Designing a minibinder for a DUF2277 domain-containing protein

The target is a DUF2277 domain-containing protein: MCRNITVLRGLEPAASSEEIYAAALQYVRKVTGVGSLSATTREPIERAAAEVARITEALLEEMPARRVPPPTVPPLRRPEVRARLGLD

The starting binder, our first baseline: MDDDIIKILSKWFKELKKFLQDFLSDITTTTTDDDDDSDDIDDLLRQALSDLGDFFNSITGFSG

The predicted pose of the binder on its target:
């Protein structure tokens, strides 16, 4: 599983909603103990992740800009990760 | 950390704490048919808030 909870502040280009949501989803799965989504747990988990993502997006927008971009990039920007996950 | 950053962080944490309290209460009530205990919800919330601090540090880069 990709480590989506990673530095999002100060990225160039700025963190996308997809990247923020991926981090939020991973957080919600951690705090609920749900390792994989099932038909009964998917909707509440995804709804919670969307709300966490919305609130976190506002935080990142309000925080001061970094002078230097972080040395790492989110996994979803890496072509090998996107191919492994079947994205694009 | 200056006062503006502290206000932004406090707002963010307060909003997520409120959301997590409601969310964890809802899923505990919905997903269990056994006795639920308010101490169980408090433990889940305490862990979630601890993990929230780690989440913040990770996404902002404040800690290595």
């Amino acid at each position: 599983m990709c480590r989506n909870i990673t530095v999002l502040r100060g990225l160039e280009p700025a963190a996308s909603s997809e990247e923020i949501y991926a981090a939020a989803l991973q957080y919600v799965r951690k705090v609920t103990g749900v390792g994989s989504l099932s038909a009964t747990t998917r909707e509440p988990i995804e709804r919670a992740a969307a709300e966490v993502a919305r609130i976190t997006e506002a935080l990142l927008e309000e925080m001061p800009a970094r002078r230097v971009p972080p040395p790492t990039v989110p996994p979803l920007r890496r072509p090998e990760v996107r191919a492994r996950l079947g994205l694009d | 950390m200056d006062d503006d950053i502290i206000k932004i962080l406090s707002k963010w944490f307060k909003e997520l704490k409120k959301f997590l309290q409601d969310f964890l209460s809802d899923i505990t009530t919905t997903t269990t048919d056994d006795d639920d205990d308010s101490d169980d919800i408090d433990d889940l919330l305490r862990q979630a808030l601890s993990d929230l601090g780690d989440f913040f540090n990770s996404i902002t880069g404040f800690s290595g």

All structures and binding effects here are computed predictions that only experiments could confirm.

1. What does F23Q/I59S do, given that binder F23 rests on target V28, T32, P44, I45 and A48, while binder I59 touches target L8 and forms backbone hydrogen bonds with L8 and R9? The variant ranks far worse and is dropped. No reliable pose emerges, plausibly because polar side chains suit these largely nonpolar surfaces poorly, though either edit could be responsible.

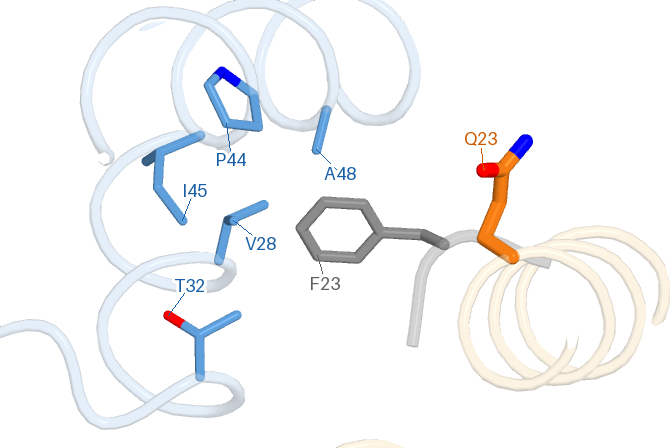
F23Q overlaid on the baseline pose near target V28, T32 and I45, with the old side chain gray, the new orange and target residues blue. The close-ups each come from a single predicted structure, whose polar contacts are dashed; the text goes by what most predictions agree on, which may be fewer bonds.

2. Binder F19 meets target A48 and E51, F56 meets target L59, and T60 touches target M63 while its backbone bonds to R9 and R66. How does F19M/F56L/T60D fare? Predicted binding weakens sharply, so the baseline stays. The binder cannot be placed reliably; losing aromatic surface and putting a charge beside methionine may both hurt.

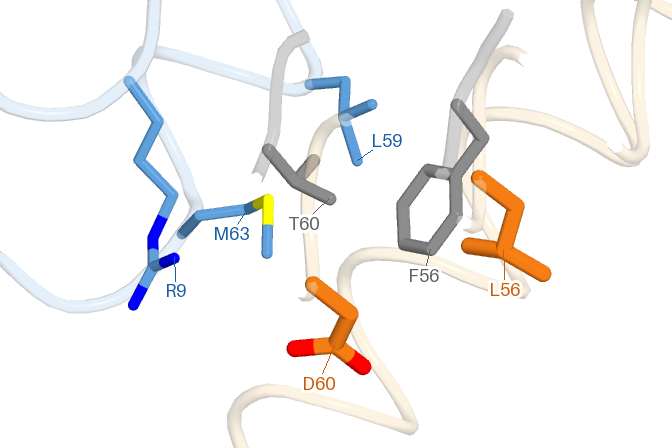
T60D and F56L overlaid on the baseline pose near target R9, L59 and M63.

3. What about W12F/I27F, where binder W12 touches target I55 and L59 and hydrogen-bonds to T56, and binder I27 touches target T32? It ranks better and becomes the baseline. F12 gives up the hydrogen bond but adds target A58 and E62, while F27 spreads over target T32, V34, P44 and I45. Broader packing probably outweighs the lost bond, although the edits' shares are unknown.

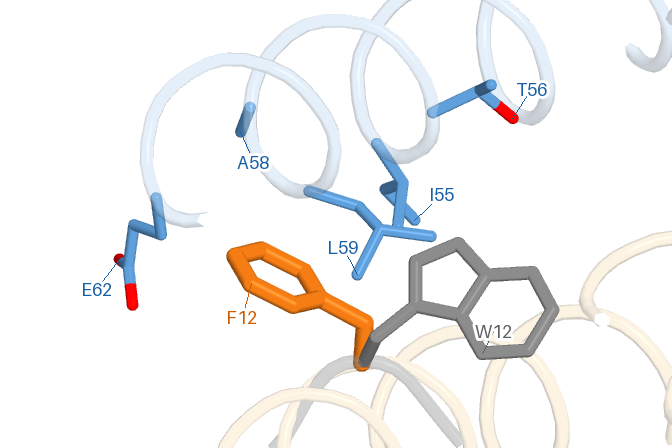
W12F beside target I55, T56, A58, L59 and E62.

4. Binder L52 leans on target Y27, and S58 pairs its backbone with target V7. What follows from L52G/S58A? The ranking hardly moves, and the baseline is kept. G52 only grazes Y27, suggesting that this packing is dispensable. A58 keeps the backbone bond, which needs no serine hydroxyl.

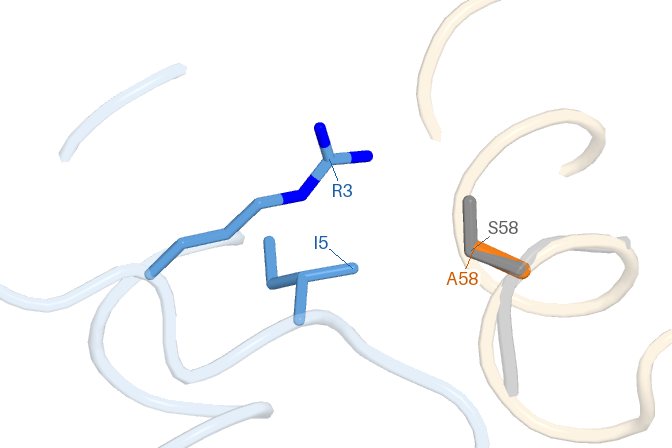
S58A near target R3 and I5.

5. How does K11R/I59V compare, when binder K11 forms a salt bridge with target E62 and binder I59 touches target L8 and L60? It ranks about level and is not adopted. R11 preserves the bridge, and V59 loses L60 but retains L8 and the backbone bonds. Similar chemistry seems to do a similar job.

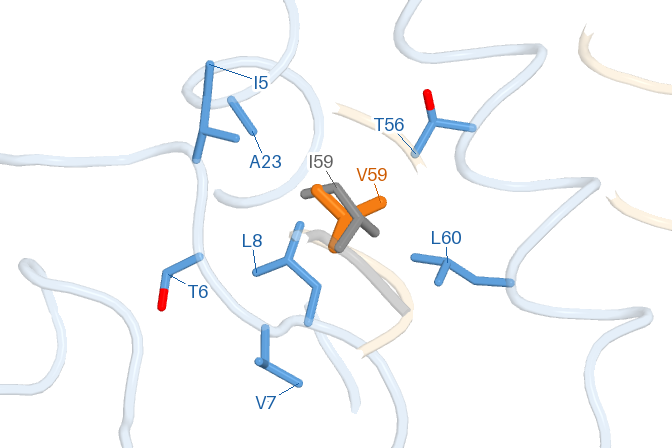
I59V among target V7, L8, T56 and L60.

6. Binder A48 and D51 both contact target Y27 and V31, with D51 also meeting K30, while binder T60 contacts target R9, M63 and R66. Where does A48W/D51L/T60W land? Far below the baseline, which stands. W48 adds target T32, L51 keeps its neighbors, and W60 lies against R9 but loses the R66 bond. Binder F23 also leaves target V28 and T32, so the added bulk may disturb the wider fit.

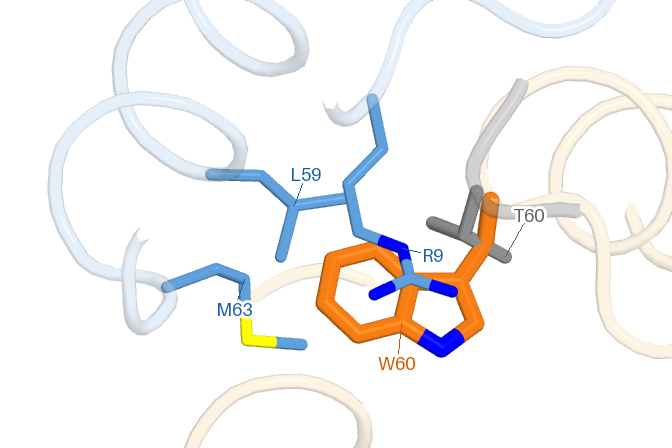
T60W beside target R9, L59 and M63.

7. Binder L9 touches target L59, L44 brushes target V31, and F55 sits among target I5, A23, A24, Y27, V52 and T56. What comes of L9V/L44I/F55W? It is predicted to weaken binding and is discarded. W55 keeps those neighbors and hydrogen-bonds to the A23 backbone, and I44 changes little, but V9 scarcely reaches L59. Binder K11 also loses its salt bridge, so a looser first helix may outweigh the new bond.

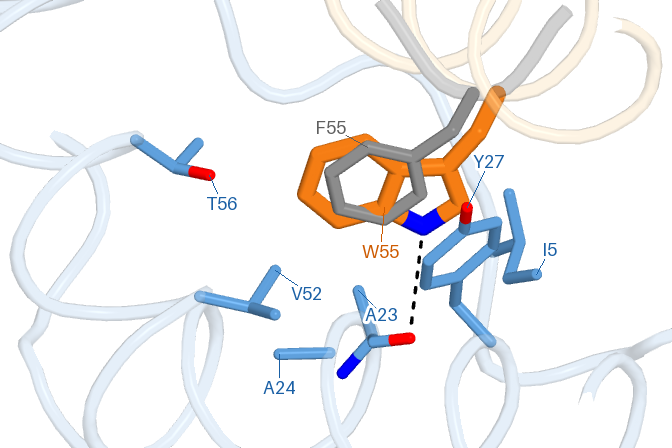
F55W among target I5, A23, A24, Y27, V52 and T56.

8. What happens with E15R/T28V/T30L, given that binder E15 only skims target I55, and binder T28 and T30 make no lasting contact? Predicted binding strengthens, making this the baseline. R15 settles against I55, L30 reaches target T40 and P44, and V28 stays free. The longer side chains at 15 and 30 probably help by covering more surface.

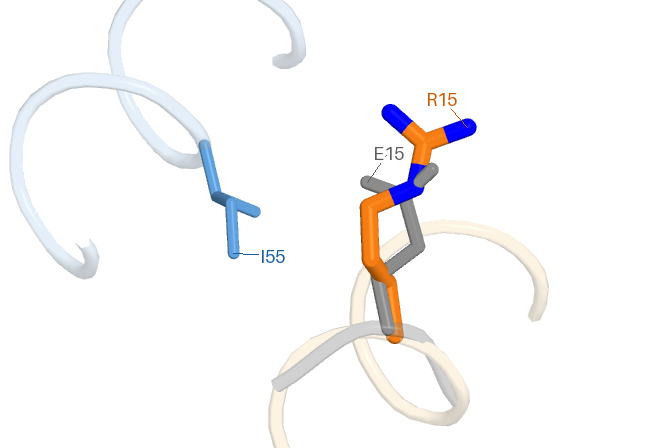
E15R beside target I55.

9. Binder F12 now covers target I55, A58, L59 and E62, and L30 covers target T40 and P44. What does reverting them with F12W/L30T do? The variant ranks worse and is set aside. W12 regains its bond to target T56 but loses A58 and E62, and T30 disengages. The hydrogen bond apparently cannot repay the combined loss of packing.

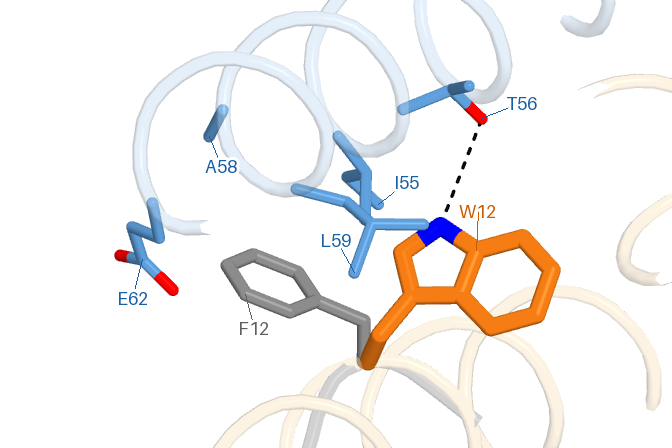
F12W beside target I55, T56, A58, L59 and E62.

10. How does F56T/I59S rank, with binder F56 resting on target L59 and binder I59 on target L8 and T56? Far worse, leaving the baseline unchanged. As in the earlier variant containing I59S, there is no dependable pose. Small polar side chains probably cover this hydrophobic patch poorly, though neither edit is tested alone.

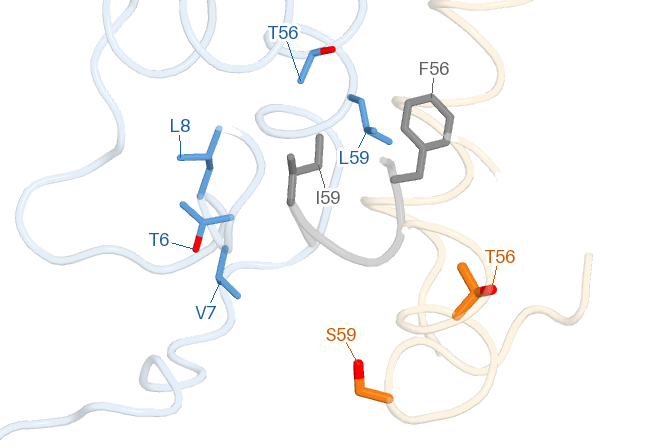
I59S and F56T overlaid on the baseline pose near target L8, T56 and L59.

11. Binder T31 grazes target T41, while F55 fills the pocket around target A23 and Y27. What is the effect of T31L/F55I? Predicted binding falls steeply, and the edits are dropped. L31 still only grazes T41, while binder I55 keeps target I5 and Y27 but loses A23, A24, V52 and T56. An underfilled pocket is the likely cause.

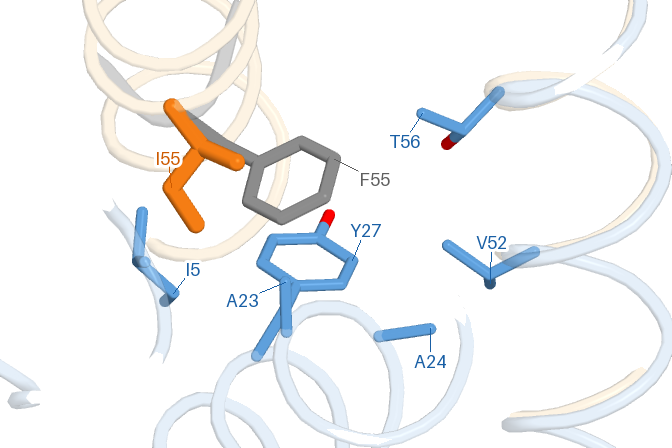
F55I among target I5, A23, A24, Y27, V52 and T56.

12. And L30E/F55V, which changes the same pocket residue along with the binder leucine on target T40 and P44? This ranks far worse, so the baseline holds. E30 trades its packing for a salt bridge with target R47, and V55 reaches only target I5 and Y27. Together with the previous variant, this suggests that short branched side chains cannot replace the ring.

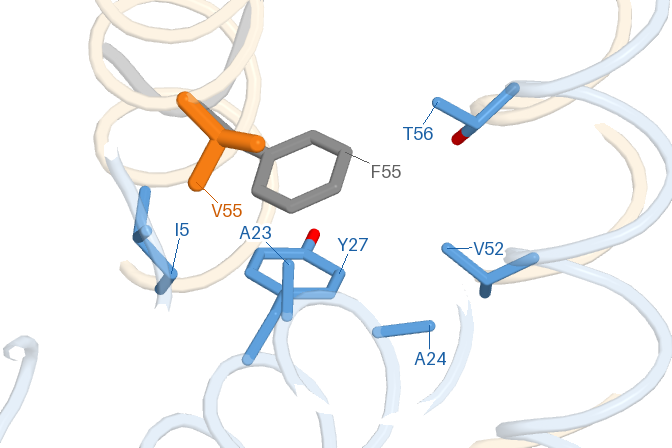
F55V among target I5, A23, A24, Y27, V52 and T56.

13. Binder F23 lies on target V28, T32, P44 and A48, L52 on target Y27, and F55 in its pocket. What does F23L/L52N/F55Y bring? A large drop in predicted binding, and it is not kept. Without a trustworthy pose, contacts cannot explain why, but less bulk at 23 or a buried hydroxyl at 55 could be costly.

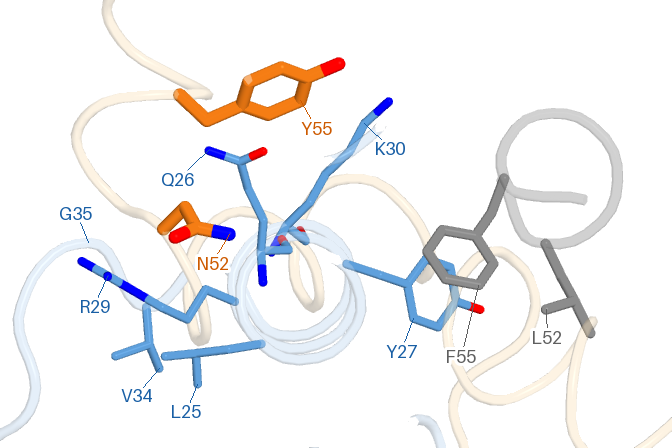
F55Y and L52N overlaid on the baseline pose, with target Q26, Y27 and K30.

14. Neither binder K7 nor D40 touches the target consistently, so how does K7R/D40L perform? It ranks better and takes over as the baseline. R7 and L40 also lack steady contacts, so the interface offers no explanation. Leucine favors helices more than aspartate does, which might help the binder's second helix.

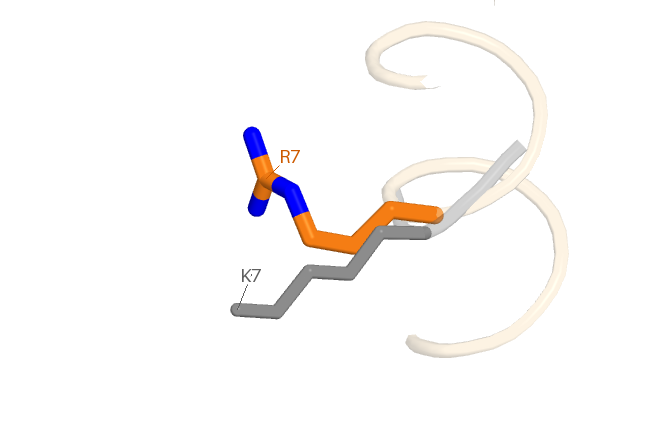
K7R, with no target residue near enough to draw.

15. What results from L52Y/F56H, where binder L52 touches target Y27 and binder F56 touches target L59? The variant ranks far worse and is rejected. Both new rings keep those partners, though binder I59 trades target T56 for L60 and binder I5 loses target M63. Polar histidine may suit L59 poorly, or tyrosine may crowd a position that tolerates glycine.

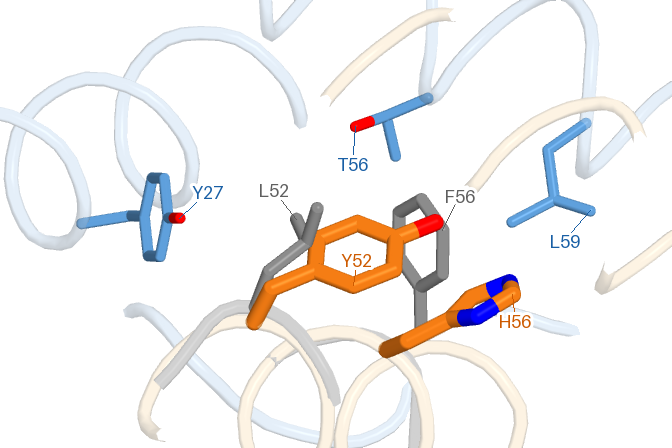
L52Y and F56H near target Y27, T56 and L59.

16. Binder D4 has no stable contact, L52 meets target Y27, and S58 bonds to the backbone of target V7. Where does D4E/L52G/S58A rank? About even with the baseline, which remains. E4 brushes target P64, G52 nearly leaves Y27, and A58 retains its bond. Binder L16 shifts from target V52 and I55 to Y27, perhaps compensating for the missing leucine.

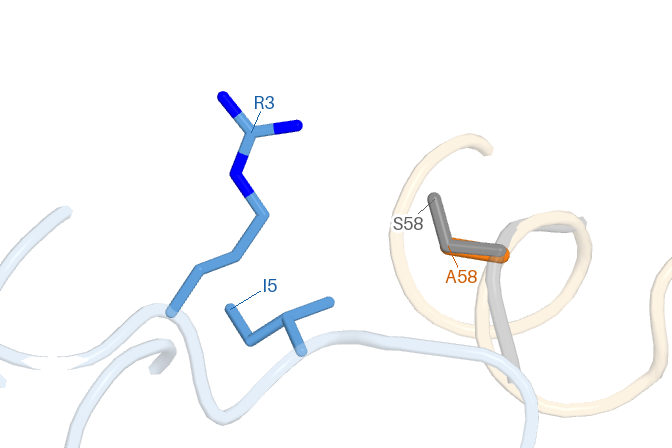
S58A near target R3 and I5.

17. Binder L20 touches target Y27, F23 sits by target V28 and A48, and F27 covers target T32, V34, T41 and I45. How does L20H/F23Y/F27M turn out? It is predicted to weaken binding greatly and is discarded. H20 gains a hydrogen bond to Y27, but binder Y23, M27 and L30 all lose their hold. This end of the helix seems to depend on one or both phenylalanines.

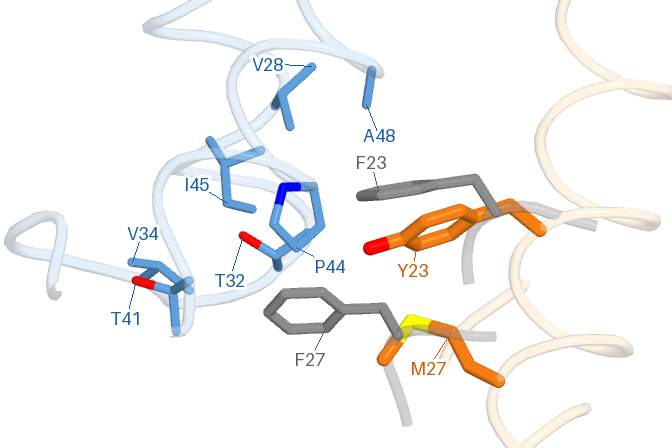
F23Y and F27M with target V28, T32, V34, P44 and I45.

18. What of I5E/F12W/F27I, when binder I5 touches target M63 and P64, F12 lies around target A58, and F27 covers the patch around target V34? It ranks worse, and the baseline stays. E5 keeps its partners and adds a salt bridge to target R9, W12 again exchanges A58 and E62 for the target T56 bond, and I27 merely skims target P44 and I45. Lost packing probably outweighs the polar gains.

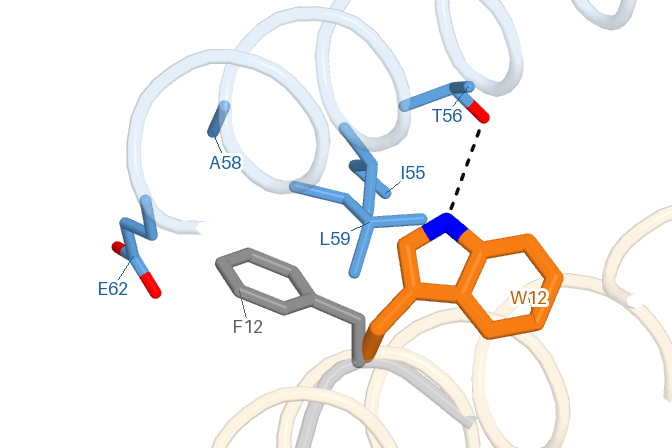
F12W beside target I55, T56, A58, L59 and E62.

The best design is variant 14, which carries K7R/W12F/E15R/I27F/T28V/T30L/D40L and ranks far better than the start: MDDDIIRILSKFFKRLKKFLQDFLSDFVTLTTDDDDDSDLIDDLLRQALSDLGDFFNSITGFSG

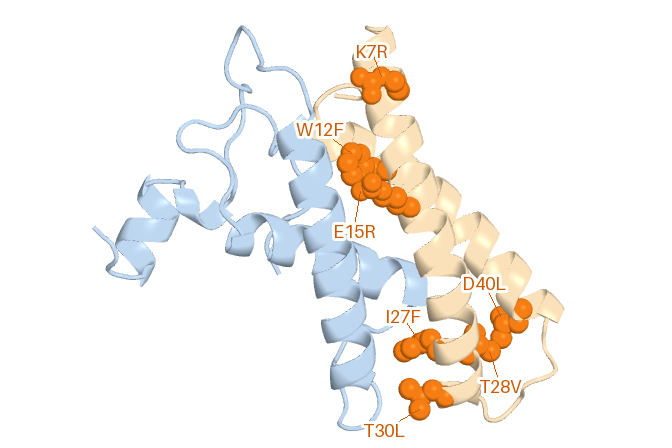
The final complex, with the target pale blue, the binder pale orange and side chains that differ from the start as orange spheres.

The predictions favor broad hydrophobic packing from both binder helices. On the first, they favor F12 against target I55 and L59, F23 and F27 around target T32, and L30 reaching target T40 and P44, with R15 adding contact and a positive residue at 11 pairing with target E62. On the second, they favor F55 in the pocket by target A23 and Y27, F56 against target L59, and isoleucine or valine at 59, where the binder's backbone pairs with the target's loop. Binder positions 52 and 58 tolerate glycine and alanine, respectively.

Because every variant combines edits, these preferences are inferences. With that caution, the predictions disfavor polar replacements at binder 23, 56 and 59, smaller side chains at 27 and 55, and added bulk at 48 and 60. They also disfavor gaining a hydrogen bond or salt bridge at the expense of well-fitted nonpolar contact.